# Nanobody design review: a bacterial VOC domain-containing protein

Target, a bacterial VOC domain-containing protein: MQIGHIELFVTDTAQARQFYEDVLGLEVTAVQGNGQFIWLKLADTEILLRPGLESPFISAYDQATAGLVLYTDNIDQTARTLARRGLKFQVNDGDDDCLTFTDPDGHWFQLVNPEDH

Starting nanobody (VHH): QVQLVESGGGLVQPGRSLRLSCAASGYPVSKRKMAWYRQAPGKQRELVASIRKSGTLKYADSVKGRFTISRDNGKNTVYLQMNSLKPEDTAVYYCNVGSYRYWGQGTQVTVSS

The predicted pose of the binder on its target:
């Protein structure tokens, strides 16, 4: 058994696309359903953005019901690049090695060097 | 199953020292980031010290020169040596492994005359 792809339910697929494509730098590989279903690729992982309902706001990564951990070999360089593109990190506990963030719909991510995880 | 057990807390007078230990089982401390956080009553949790797999060290400004983080890979244990303790160091101290992946239960440190 393996994960085939990840589906993220978003309230505005066009807005979500701007975040994933322009801020996170993911490649759009297909657009379906009159623009409502957008396929993205992050390395070997496929992500589908699709219509969903507004979710309750969760204020911290460790309180979320799901989180995606993103690996980078150079966390400082990656964080600076994403910040220049407009990503707002939530630094937890004053620890600038603990970088978390959400997409516009409140899906939680953690950016981590795999050597530290 | 991964377990982290903190020990070494207690009540001490200002200027004294304590050594906190975080013994890990089921997870090698040498292969991950290890950190000590603390939370005082009514305050937000804060990083005290961390050591990355690379050996890179970080300290909160309030503890630099007084506290030292170290690890003993043979005992699978991380330490926090706390010298010249101040009342402001009073808090519950938490061990964390793997950038928020595993947490200990916390150990109380109270610095009072």
């Amino acid at each position: 058994m393996q994960i085939g792809h990840i589906e993220l339910f978003v309230t505005d697929t066009a807005q979500a696309r701007q975040f994933y494509e322009d801020v996170l730098g993911l490649e759009v590989t297909a657009v379906q359903g009159n623009g409502q279903f957008i396929w993205l690729k992050l390395a070997d992982t496929e992500i589908l953005l699709r219509p969903g309902l507004e979710s309750p706001f969760i204020s911290a990564y460790d309180q979320a019901t799901a989180g995606l951990v993103l690996y980078t070999d150079n966390i400082d360089q990656t964080a600076r690049t994403l910040a220049r593109r407009g990503l707002k990190f939530q630094v937890n506990d004053g620890d600038d090695d603990c970088l978390t963030f959400t997409d516009p719909d409140g899906h939680w991510f953690q950016l981590v060097n795999p050597e530290d995880h | 199953q991964v377990q982290l057990v903190e020990s070494g807390g207690g009540l001490v007078q200002p200027g004294r020292s304590l050594r906190l230990s975080c013994a890990a089982s089921g997870y090698p401390v040498s292969k991950r980031k290890m950190a000590w956080y603390r939370q005082a009553p009514g305050k937000q949790r804060e990083l005290v010290a961390s050591i990355r797999k690379s050996g890179t060290l970080k300290y909160a400004d309030s503890v630099k020169g007084r506290f030292t983080i170290s690890r003993d890979n043979g005992k699978n244990t991380v330490y926090l040596q706390m010298n010249s303790l101040k009342p402001e160091d009073t808090a519950v101290y938490y061990c964390n492994v793997g950038s928020y992946r595993y947490w200990g239960q916390g150990t109380q440190v109270t610095v009072s005359s």

The site comprised target loop residues Asp93, Gly94, Asp95, Asp96, Asp97 and Cys98, strand residues Tyr71, Gln110 and Val112, helical residues Tyr61, Asp62, Glu115 and Asp116, and the terminal His117. Numbering is sequential along each chain, not an antibody scheme.

All structures and verdicts here came from computation, and no affinity was measured. Each step introduced mutations into the template, the best binder so far, and was judged against it. The first template was the starting nanobody, which could not be placed reliably on the target.

## CDR1, CDR2 and the acidic loop

Step 1 paired Tyr27Asn in CDR1 with Arg52Leu in CDR2 and came out behind in the prediction. Neither this variant nor the template had a dependable binding mode, so contacts could not explain the difference. Both mutations were dropped.

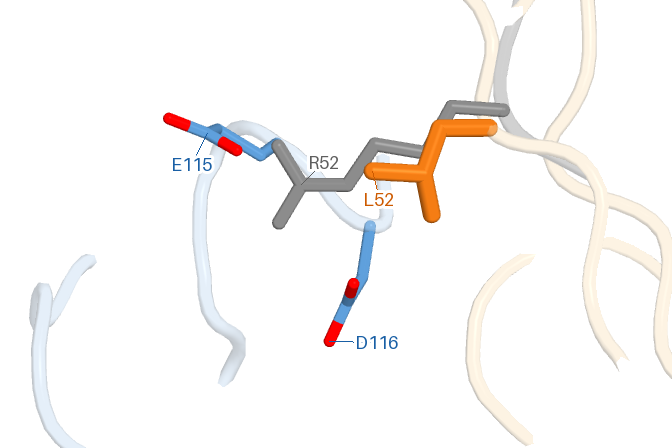
Arg52Leu near target Glu115 and Asp116, with the old binder laid onto the new pose; the old side chain is gray, the new one orange and the target's residues blue. Here and below, any dashes link polar atoms that lie close in one sampled model; only those that persist from model to model count as bonds in the text.

Step 2, Arg32Pro in CDR1 with Arg52Lys, was predicted to stabilize the complex and became the template. A defined pose emerged: binder Lys52 lay against target Asp97 and formed a salt bridge with it, while binder Pro32 grazed target Glu115, Asp116 and His117. Proline may have steadied its loop while lysine supplied a well-placed charge, but their contributions were not separated.

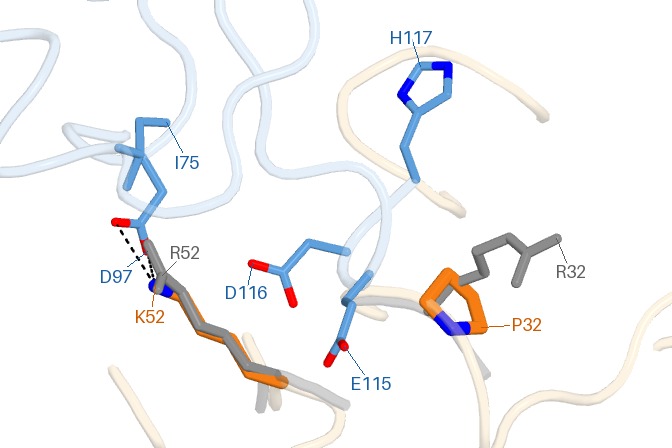
Arg32Pro and Arg52Lys with target Asp97, Glu115, Asp116 and His117.

Step 3 combined Tyr27Arg with Tyr100Asp in CDR3 and underperformed badly in silico, so the template stood. Binder Tyr27 had hydrogen-bonded to the backbone of target His117, and binder Tyr100 had rested on target Asn92 and Cys98 while hydrogen-bonding to Asp93. The variant had no reliable pose. An aspartate facing this acidic loop would plausibly be repelled, although the change at 27 may also have mattered.

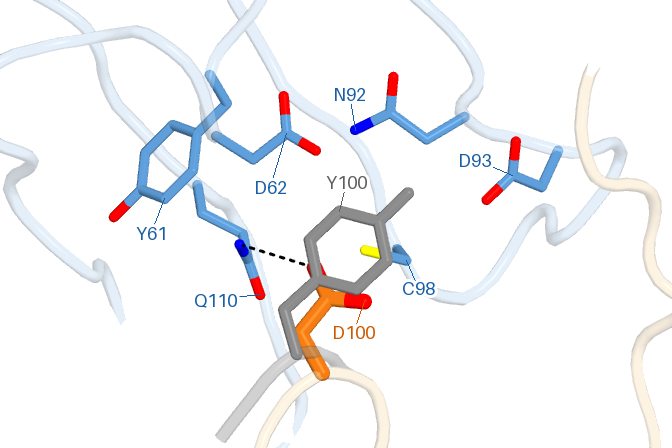
Tyr100Asp with target Asp62, Asn92, Asp93 and Cys98.

In step 4, Lys33Arg in CDR1 and Ser50Tyr in CDR2 left the prediction essentially level and were not adopted. Like the lysine, binder Arg33 formed a salt bridge with target Asp95 and a backbone hydrogen bond with Asp116, but it also reached Asp97. Binder Tyr50 settled against target Asp97, where serine had made no lasting contact. Binder Lys58 meanwhile lost its salt bridge to that aspartate, perhaps offsetting the gains.

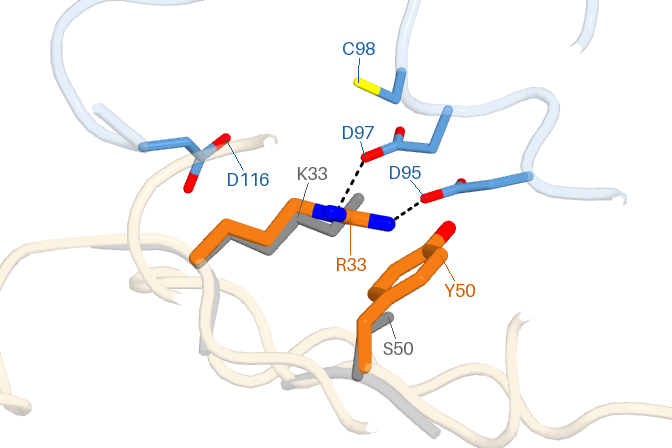
Lys33Arg and Ser50Tyr with target Asp95, Asp97 and Asp116.

## Around target Gln110 and His117

Step 5, Lys58His in CDR2 with Ser99Arg in CDR3, was expected to reduce affinity sharply and was discarded. In the template, binder Lys58 formed salt bridges with target Asp96 and Asp97, and the backbone of binder Ser99 hydrogen-bonded to target Gln110. The variant could not be docked with confidence. A mostly neutral histidine would replace that lysine poorly, and arginine may have crowded position 99.

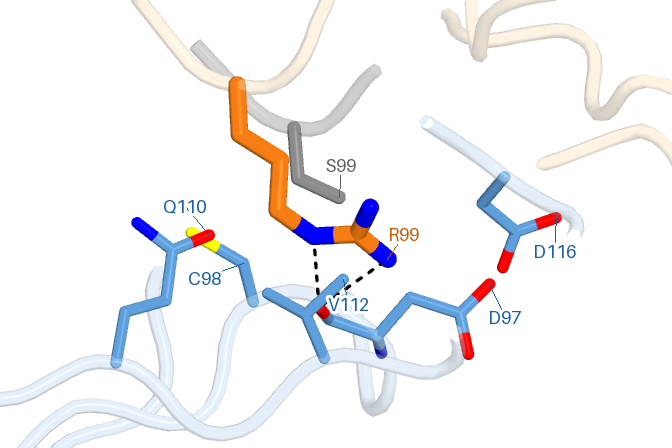
Ser99Arg with target Asp97, Cys98, Gln110, Val112 and Asp116.

Step 6 introduced Tyr27His, Tyr100Met and Arg101Ser, and came out far behind in the prediction. Binder Tyr27 and Arg101 had both hydrogen-bonded to the backbone of target His117, and binder Tyr100 to target Asp93. With all three replaced, the pose became uncertain. Losing these polar anchors together was a likely cause, and none of the mutations was kept.

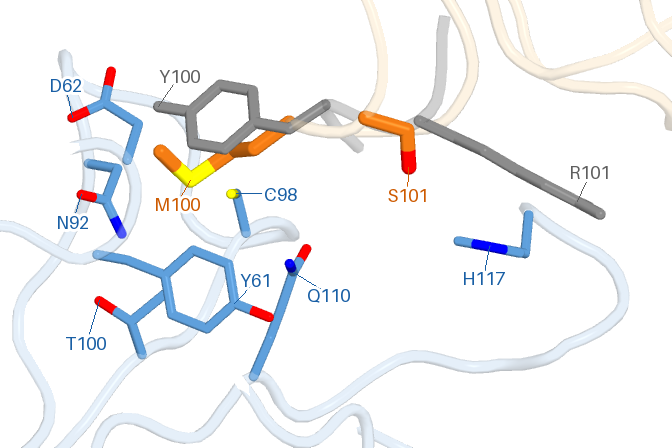
Tyr100Met and Arg101Ser with target Asn92, Cys98, Gln110 and His117.

Step 7, combining Val29Thr in CDR1 with Lys33Arg and Ser50Tyr, outperformed the template in silico and replaced it. Binder Arg33 and Tyr50 behaved as in step 4, again displacing the Lys58 salt bridge to target Asp97, so the comparison pointed to Val29Thr as the difference in this background. The threonine only brushed target His117, but new contacts appeared nearby: binder Tyr27 against target His117, binder Lys53 against target Glu115, and a salt bridge from binder Lys52 to target Asp116. Its benefit may therefore have come through better seating of the loops.

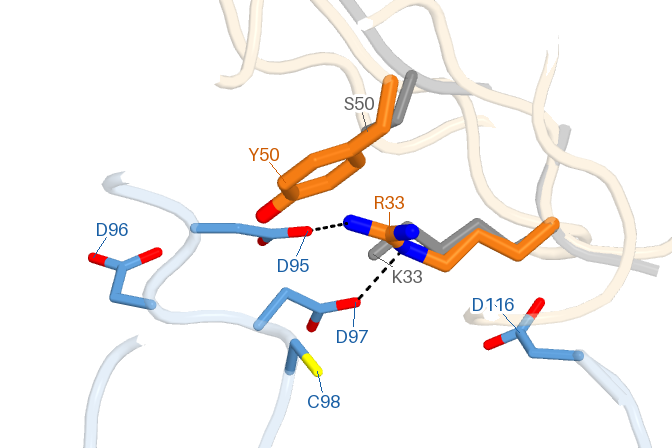
Lys33Arg and Ser50Tyr with target Asp95, Asp96, Asp97 and Asp116.

Step 8, Tyr27Trp with Thr29Ser, made no appreciable difference in silico, and the template was retained. Tryptophan only skimmed target His117, without the tyrosine's hydrogen bond, and serine made no consistent contact. Binder Pro32 and Arg33 gained contacts with target Asp116, which may have compensated.

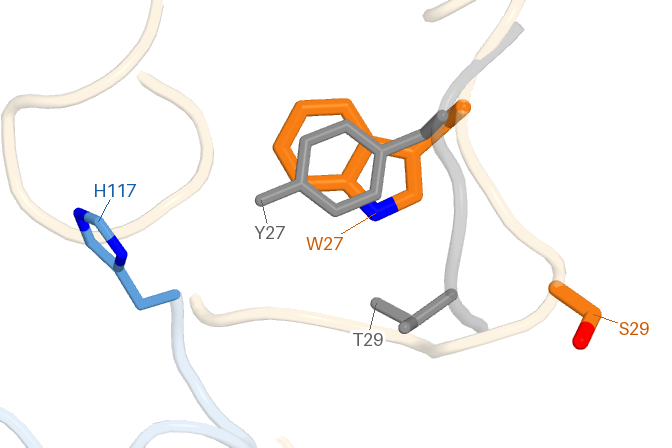
Tyr27Trp and Thr29Ser beside target His117.

## Between target Asp97 and Asp116

Step 9 restored two starting residues, through Pro32Arg and Lys52Arg, and was predicted to destabilize the complex. Binder Lys52 had linked target Asp97 and Asp116, whereas arginine paired with Asp76 and Asp97, abandoning Asp116. Binder Arg32 lay against target Asp116 and His117, while binder Tyr27 lost its close fit to His117. New contacts elsewhere, including a salt bridge from binder Lys53 to target Glu115, did not rescue the variant. Where a charge reached seemed to matter more than added charge.

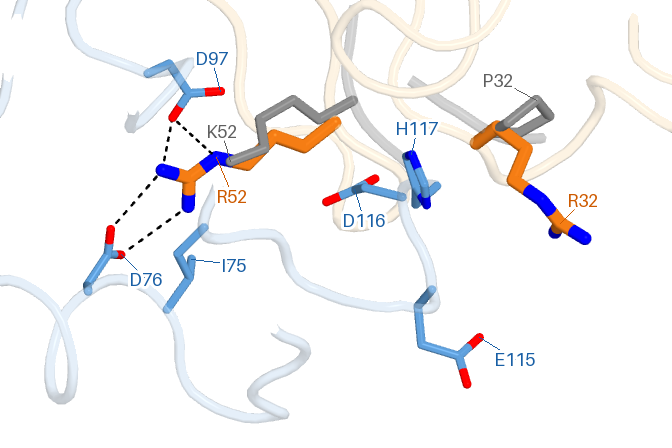
Lys52Arg and Pro32Arg with target Asp76, Asp97, Asp116 and His117.

Step 10, made up of Tyr50Asn, Ser99Ile and Tyr100Lys, underperformed in silico and was set aside. Binder Ile99 fitted against target Asp97, Cys98, Val112, Asp116 and His117, and binder Lys100 formed a salt bridge with target Asp93. However, binder Asn50 scarcely reached target Asp97, binder Arg33 lost its backbone bond to target Asp116, and binder Arg45 lost its salt bridge to target Asp62. The local gains apparently came at the expense of established anchors.

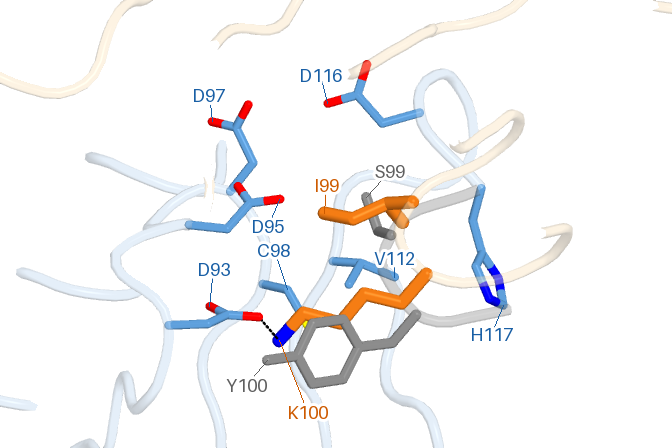
Ser99Ile and Tyr100Lys with target Asp93, Cys98, Val112 and Asp116.

Step 11 brought together Arg33Lys, Lys52Arg and Tyr100Gly, and was predicted to destabilize the complex severely. No trustworthy pose remained, and the template stayed. Both basic swaps preserved charge but altered the side chains that had engaged target Asp95, Asp97 and Asp116. Glycine also removed the side chain covering target Cys98 and may have loosened CDR3.

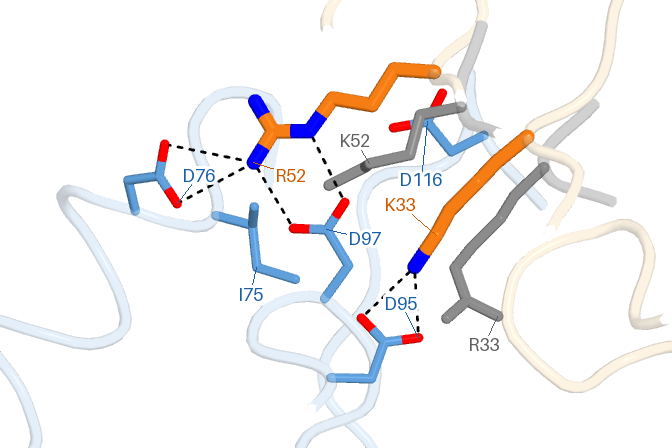
Arg33Lys and Lys52Arg with target Asp76, Asp95, Asp97 and Asp116.

In step 12, Pro32Arg, Arg33Lys and Tyr50Ser came out far behind in the prediction and were rejected. Binder Lys33 held target Asp95 but not Asp97, and binder Ser50 fell out of contact, although binder Lys58 regained its salt bridge to target Asp97. Binder Arg32 hydrogen-bonded to the backbone of target His117, while binder Tyr27 lost its hold there. As in step 9, arginine at 32 may have competed with that tyrosine.

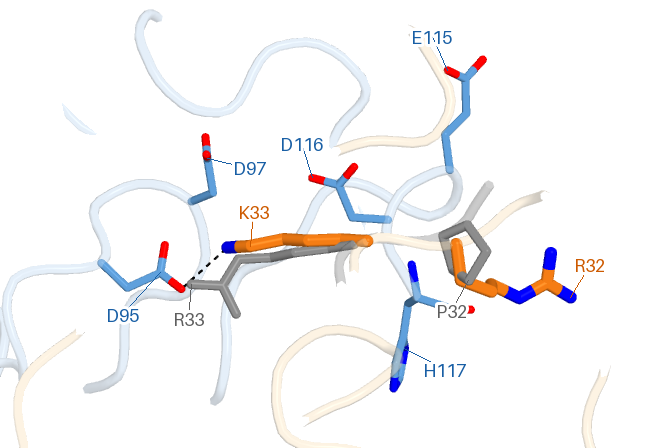
Arg33Lys and Pro32Arg with target Asp95, Asp97, Asp116 and His117.

## The CDR1 and CDR2 rim

Step 13, Pro28Thr in CDR1 with Lys53Asn in CDR2, was expected to enhance affinity, and both mutations entered the template. Position 28 had no lasting target contact either way, and binder Asn53 reproduced the lysine's contact with target Glu115 and backbone bond to Asp116. The visible change was at binder Thr29, which now lay against target His117 and hydrogen-bonded to its backbone, while binder Tyr27 lost its packing there. Removing the proline may have let CDR1 adjust, though neither mutation was tested alone.

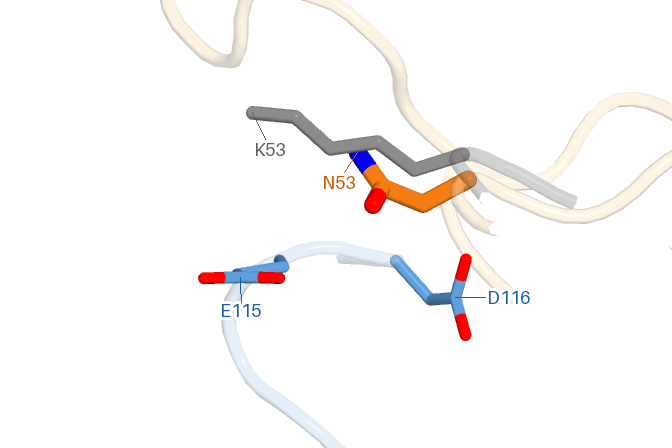
Lys53Asn with target Glu115 and Asp116.

Step 14, Arg33Gly with Tyr50Leu, was expected to reduce affinity greatly and was not kept. The variant had no credible pose. Glycine could not supply the salt bridges from binder Arg33 to target Asp95 and Asp97, and leucine replaced the ring resting on Asp97, so the acidic loop probably lost much of its support.

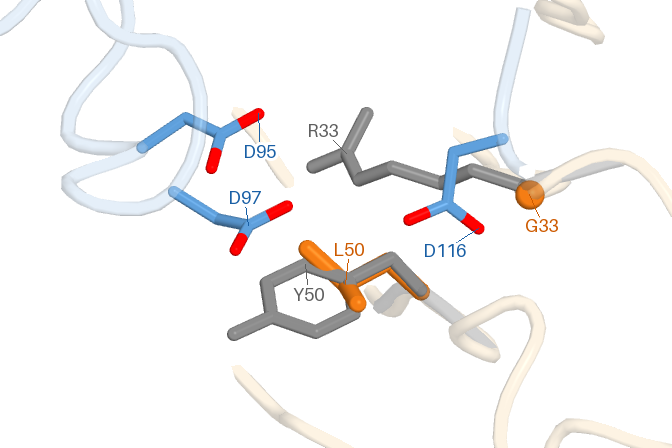
Arg33Gly and Tyr50Leu near target Asp95, Asp97 and Asp116, with the variant laid onto the earlier design's pose.

Step 15 combined Pro32Arg, Asn53Lys and Ser99Lys, and came out behind in the prediction, leaving the template unchanged. Binder Lys99 formed salt bridges with target Asp97 and Asp116, and binder Arg32 engaged target Glu115 and Asp116. Yet binder Lys53 kept only a faint touch on target Glu115, binder Thr29 let go of target His117, and binder Arg33 lost its backbone bond to target Asp116. Extra positive charge seemingly could not repay the lost hydrogen bonds.

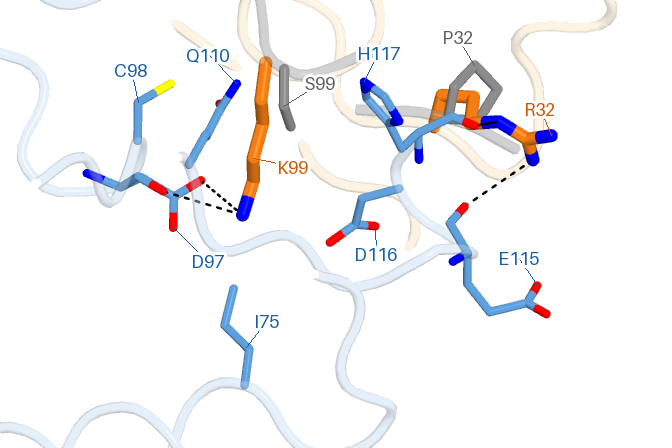
Ser99Lys and Pro32Arg with target Asp97, Gln110, Glu115 and Asp116.

Step 16, with Thr29Val, Lys52Arg and Asn53Lys, was predicted to destabilize the complex and was also dropped. Lacking a hydroxyl, binder Val29 kept contact with target Glu115 but lost His117. Binder Arg52 again traded target Asp116 for Asp76, while binder Lys53 matched the asparagine's contacts. Those losses probably outweighed gains such as a hydrogen bond from binder Tyr50 to target Asp97.

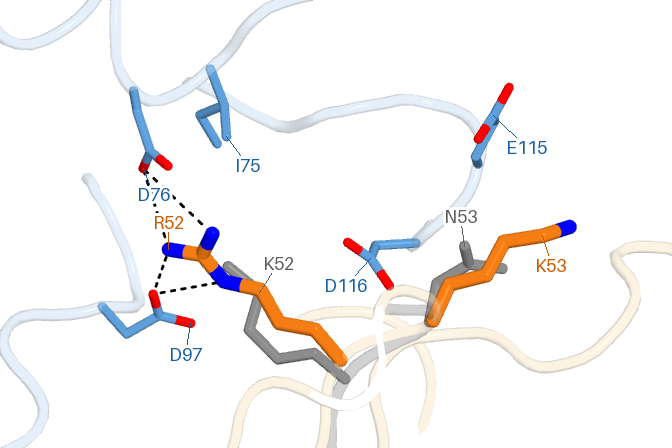
Lys52Arg and Asn53Lys with target Asp76, Asp97, Glu115 and Asp116.

## CDR3 and its neighbors

Step 17, Arg33Phe with Gly98Leu in CDR3, underperformed by a wide margin in silico and was discarded. Its placement on the target was unreliable. Phenylalanine offered no charge to target Asp95 and Asp97, and leucine may have obstructed the close approach that let the backbone of binder Gly98 hydrogen-bond to target His117.

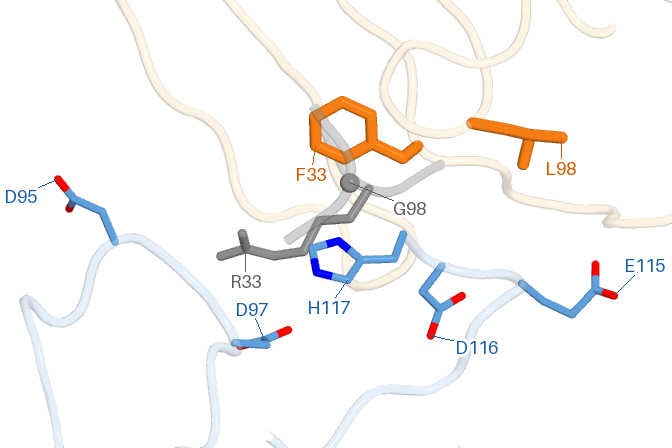
Arg33Phe and Gly98Leu with target Asp95, Asp97, Asp116 and His117.

Step 18, Ser99Asn with Tyr100Asn, came out ahead in the prediction and became the template. Binder Asn99 kept the backbone bond to target Gln110, added hydrogen bonds to the side chain and backbone of Asp97, and touched Val112. Binder Asn100 stayed on target Cys98 but hydrogen-bonded to Asp62 instead of Asp93. Binder Tyr37, Leu47 and Lys58 gained contacts with target Gly94 or Asp95, although binder Asn53 disengaged and Lys52 fitted less closely to target Asp97. The compact amides may have let the framework settle nearer the acidic loop.

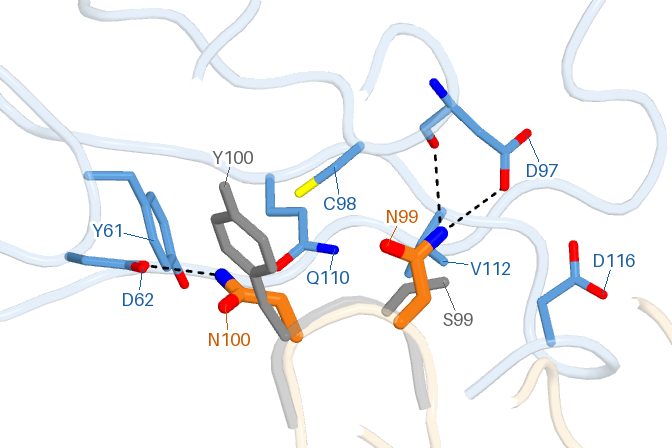
Ser99Asn and Tyr100Asn with target Asp62, Asp97, Cys98, Gln110 and Val112.

Step 19, comprising Arg33Lys, Asn99Ser and Asn100Arg, was expected to reduce affinity and was not adopted. Binder Lys33 preserved the arginine's salt bridges here, but binder Ser99 lacked the hydrogen bonds to target Asp97. Binder Arg100 left target Asp62 to engage Asp93, Asp95, Cys98 and Gln110, while binder Arg45 lost its grip on target Asp93. The new arginine may simply have taken over an aspartate that already had a partner.

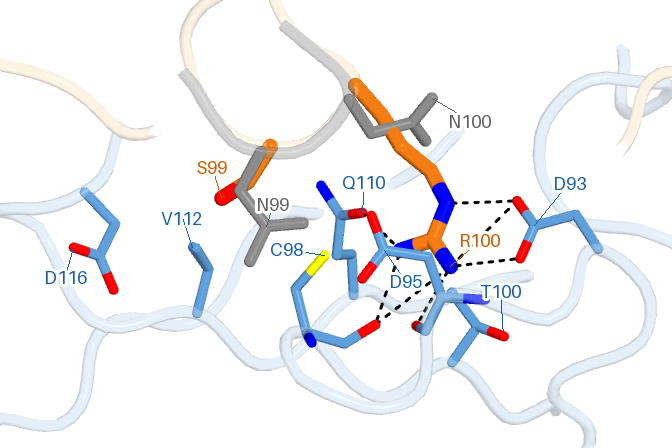
Asn100Arg and Asn99Ser with target Asp93, Asp95, Cys98 and Gln110.

## The resulting design

The step 18 template was the best overall, with a confidently modelled interface, and it came out far ahead of the starting nanobody in the prediction. It carried Pro28Thr, Val29Thr, Arg32Pro, Lys33Arg, Ser50Tyr, Arg52Lys, Lys53Asn, Ser99Asn and Tyr100Asn.

Final sequence: QVQLVESGGGLVQPGRSLRLSCAASGYTTSKPRMAWYRQAPGKQRELVAYIKNSGTLKYADSVKGRFTISRDNGKNTVYLQMNSLKPEDTAVYYCNVGNNRYWGQGTQVTVSS

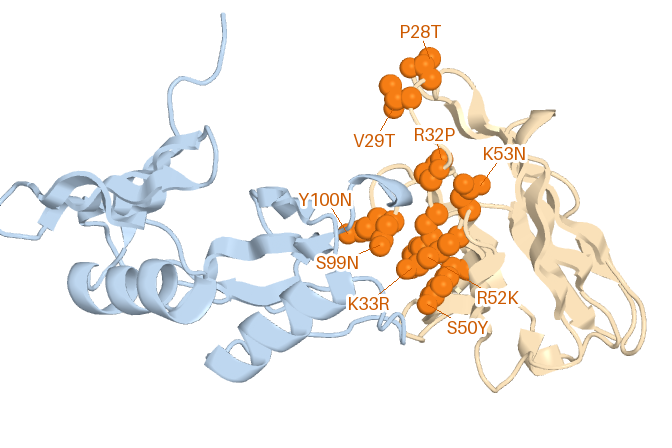
The whole final complex, with the target pale blue, the binder pale orange and side chains that differ from the start as orange spheres.

## What the target wants

The predictions favored positive charges placed to span particular target aspartates: binder Arg33 for Asp95 and Asp97, binder Lys52 for Asp97 and Asp116, and binder Arg45 for Asp62 and Asp93. Binder Lys58 paired with target Asp96, while binder Tyr37, Leu47 and Tyr50 gave the acidic loop aromatic and aliphatic surfaces to rest on.

Elsewhere they favored hydrogen bonding and a compact fit. That meant asparagines at binder positions 99 and 100, facing target Asp97 and Asp62, and binder Tyr27 and Arg101 holding the backbone of target His117. Threonine at 29 and proline at 32 suited CDR1.

The predictions disfavored variants with arginine at binder position 32 or 52, glycine or phenylalanine at 33, leucine at 98, bulkier side chains than asparagine at 99, or aspartate, methionine, glycine or a basic residue at 100. These all came with other mutations, so they are cautions rather than isolated effects. Even on this acidic surface, designs that gained salt bridges while displacing existing anchors tended to fall behind in silico.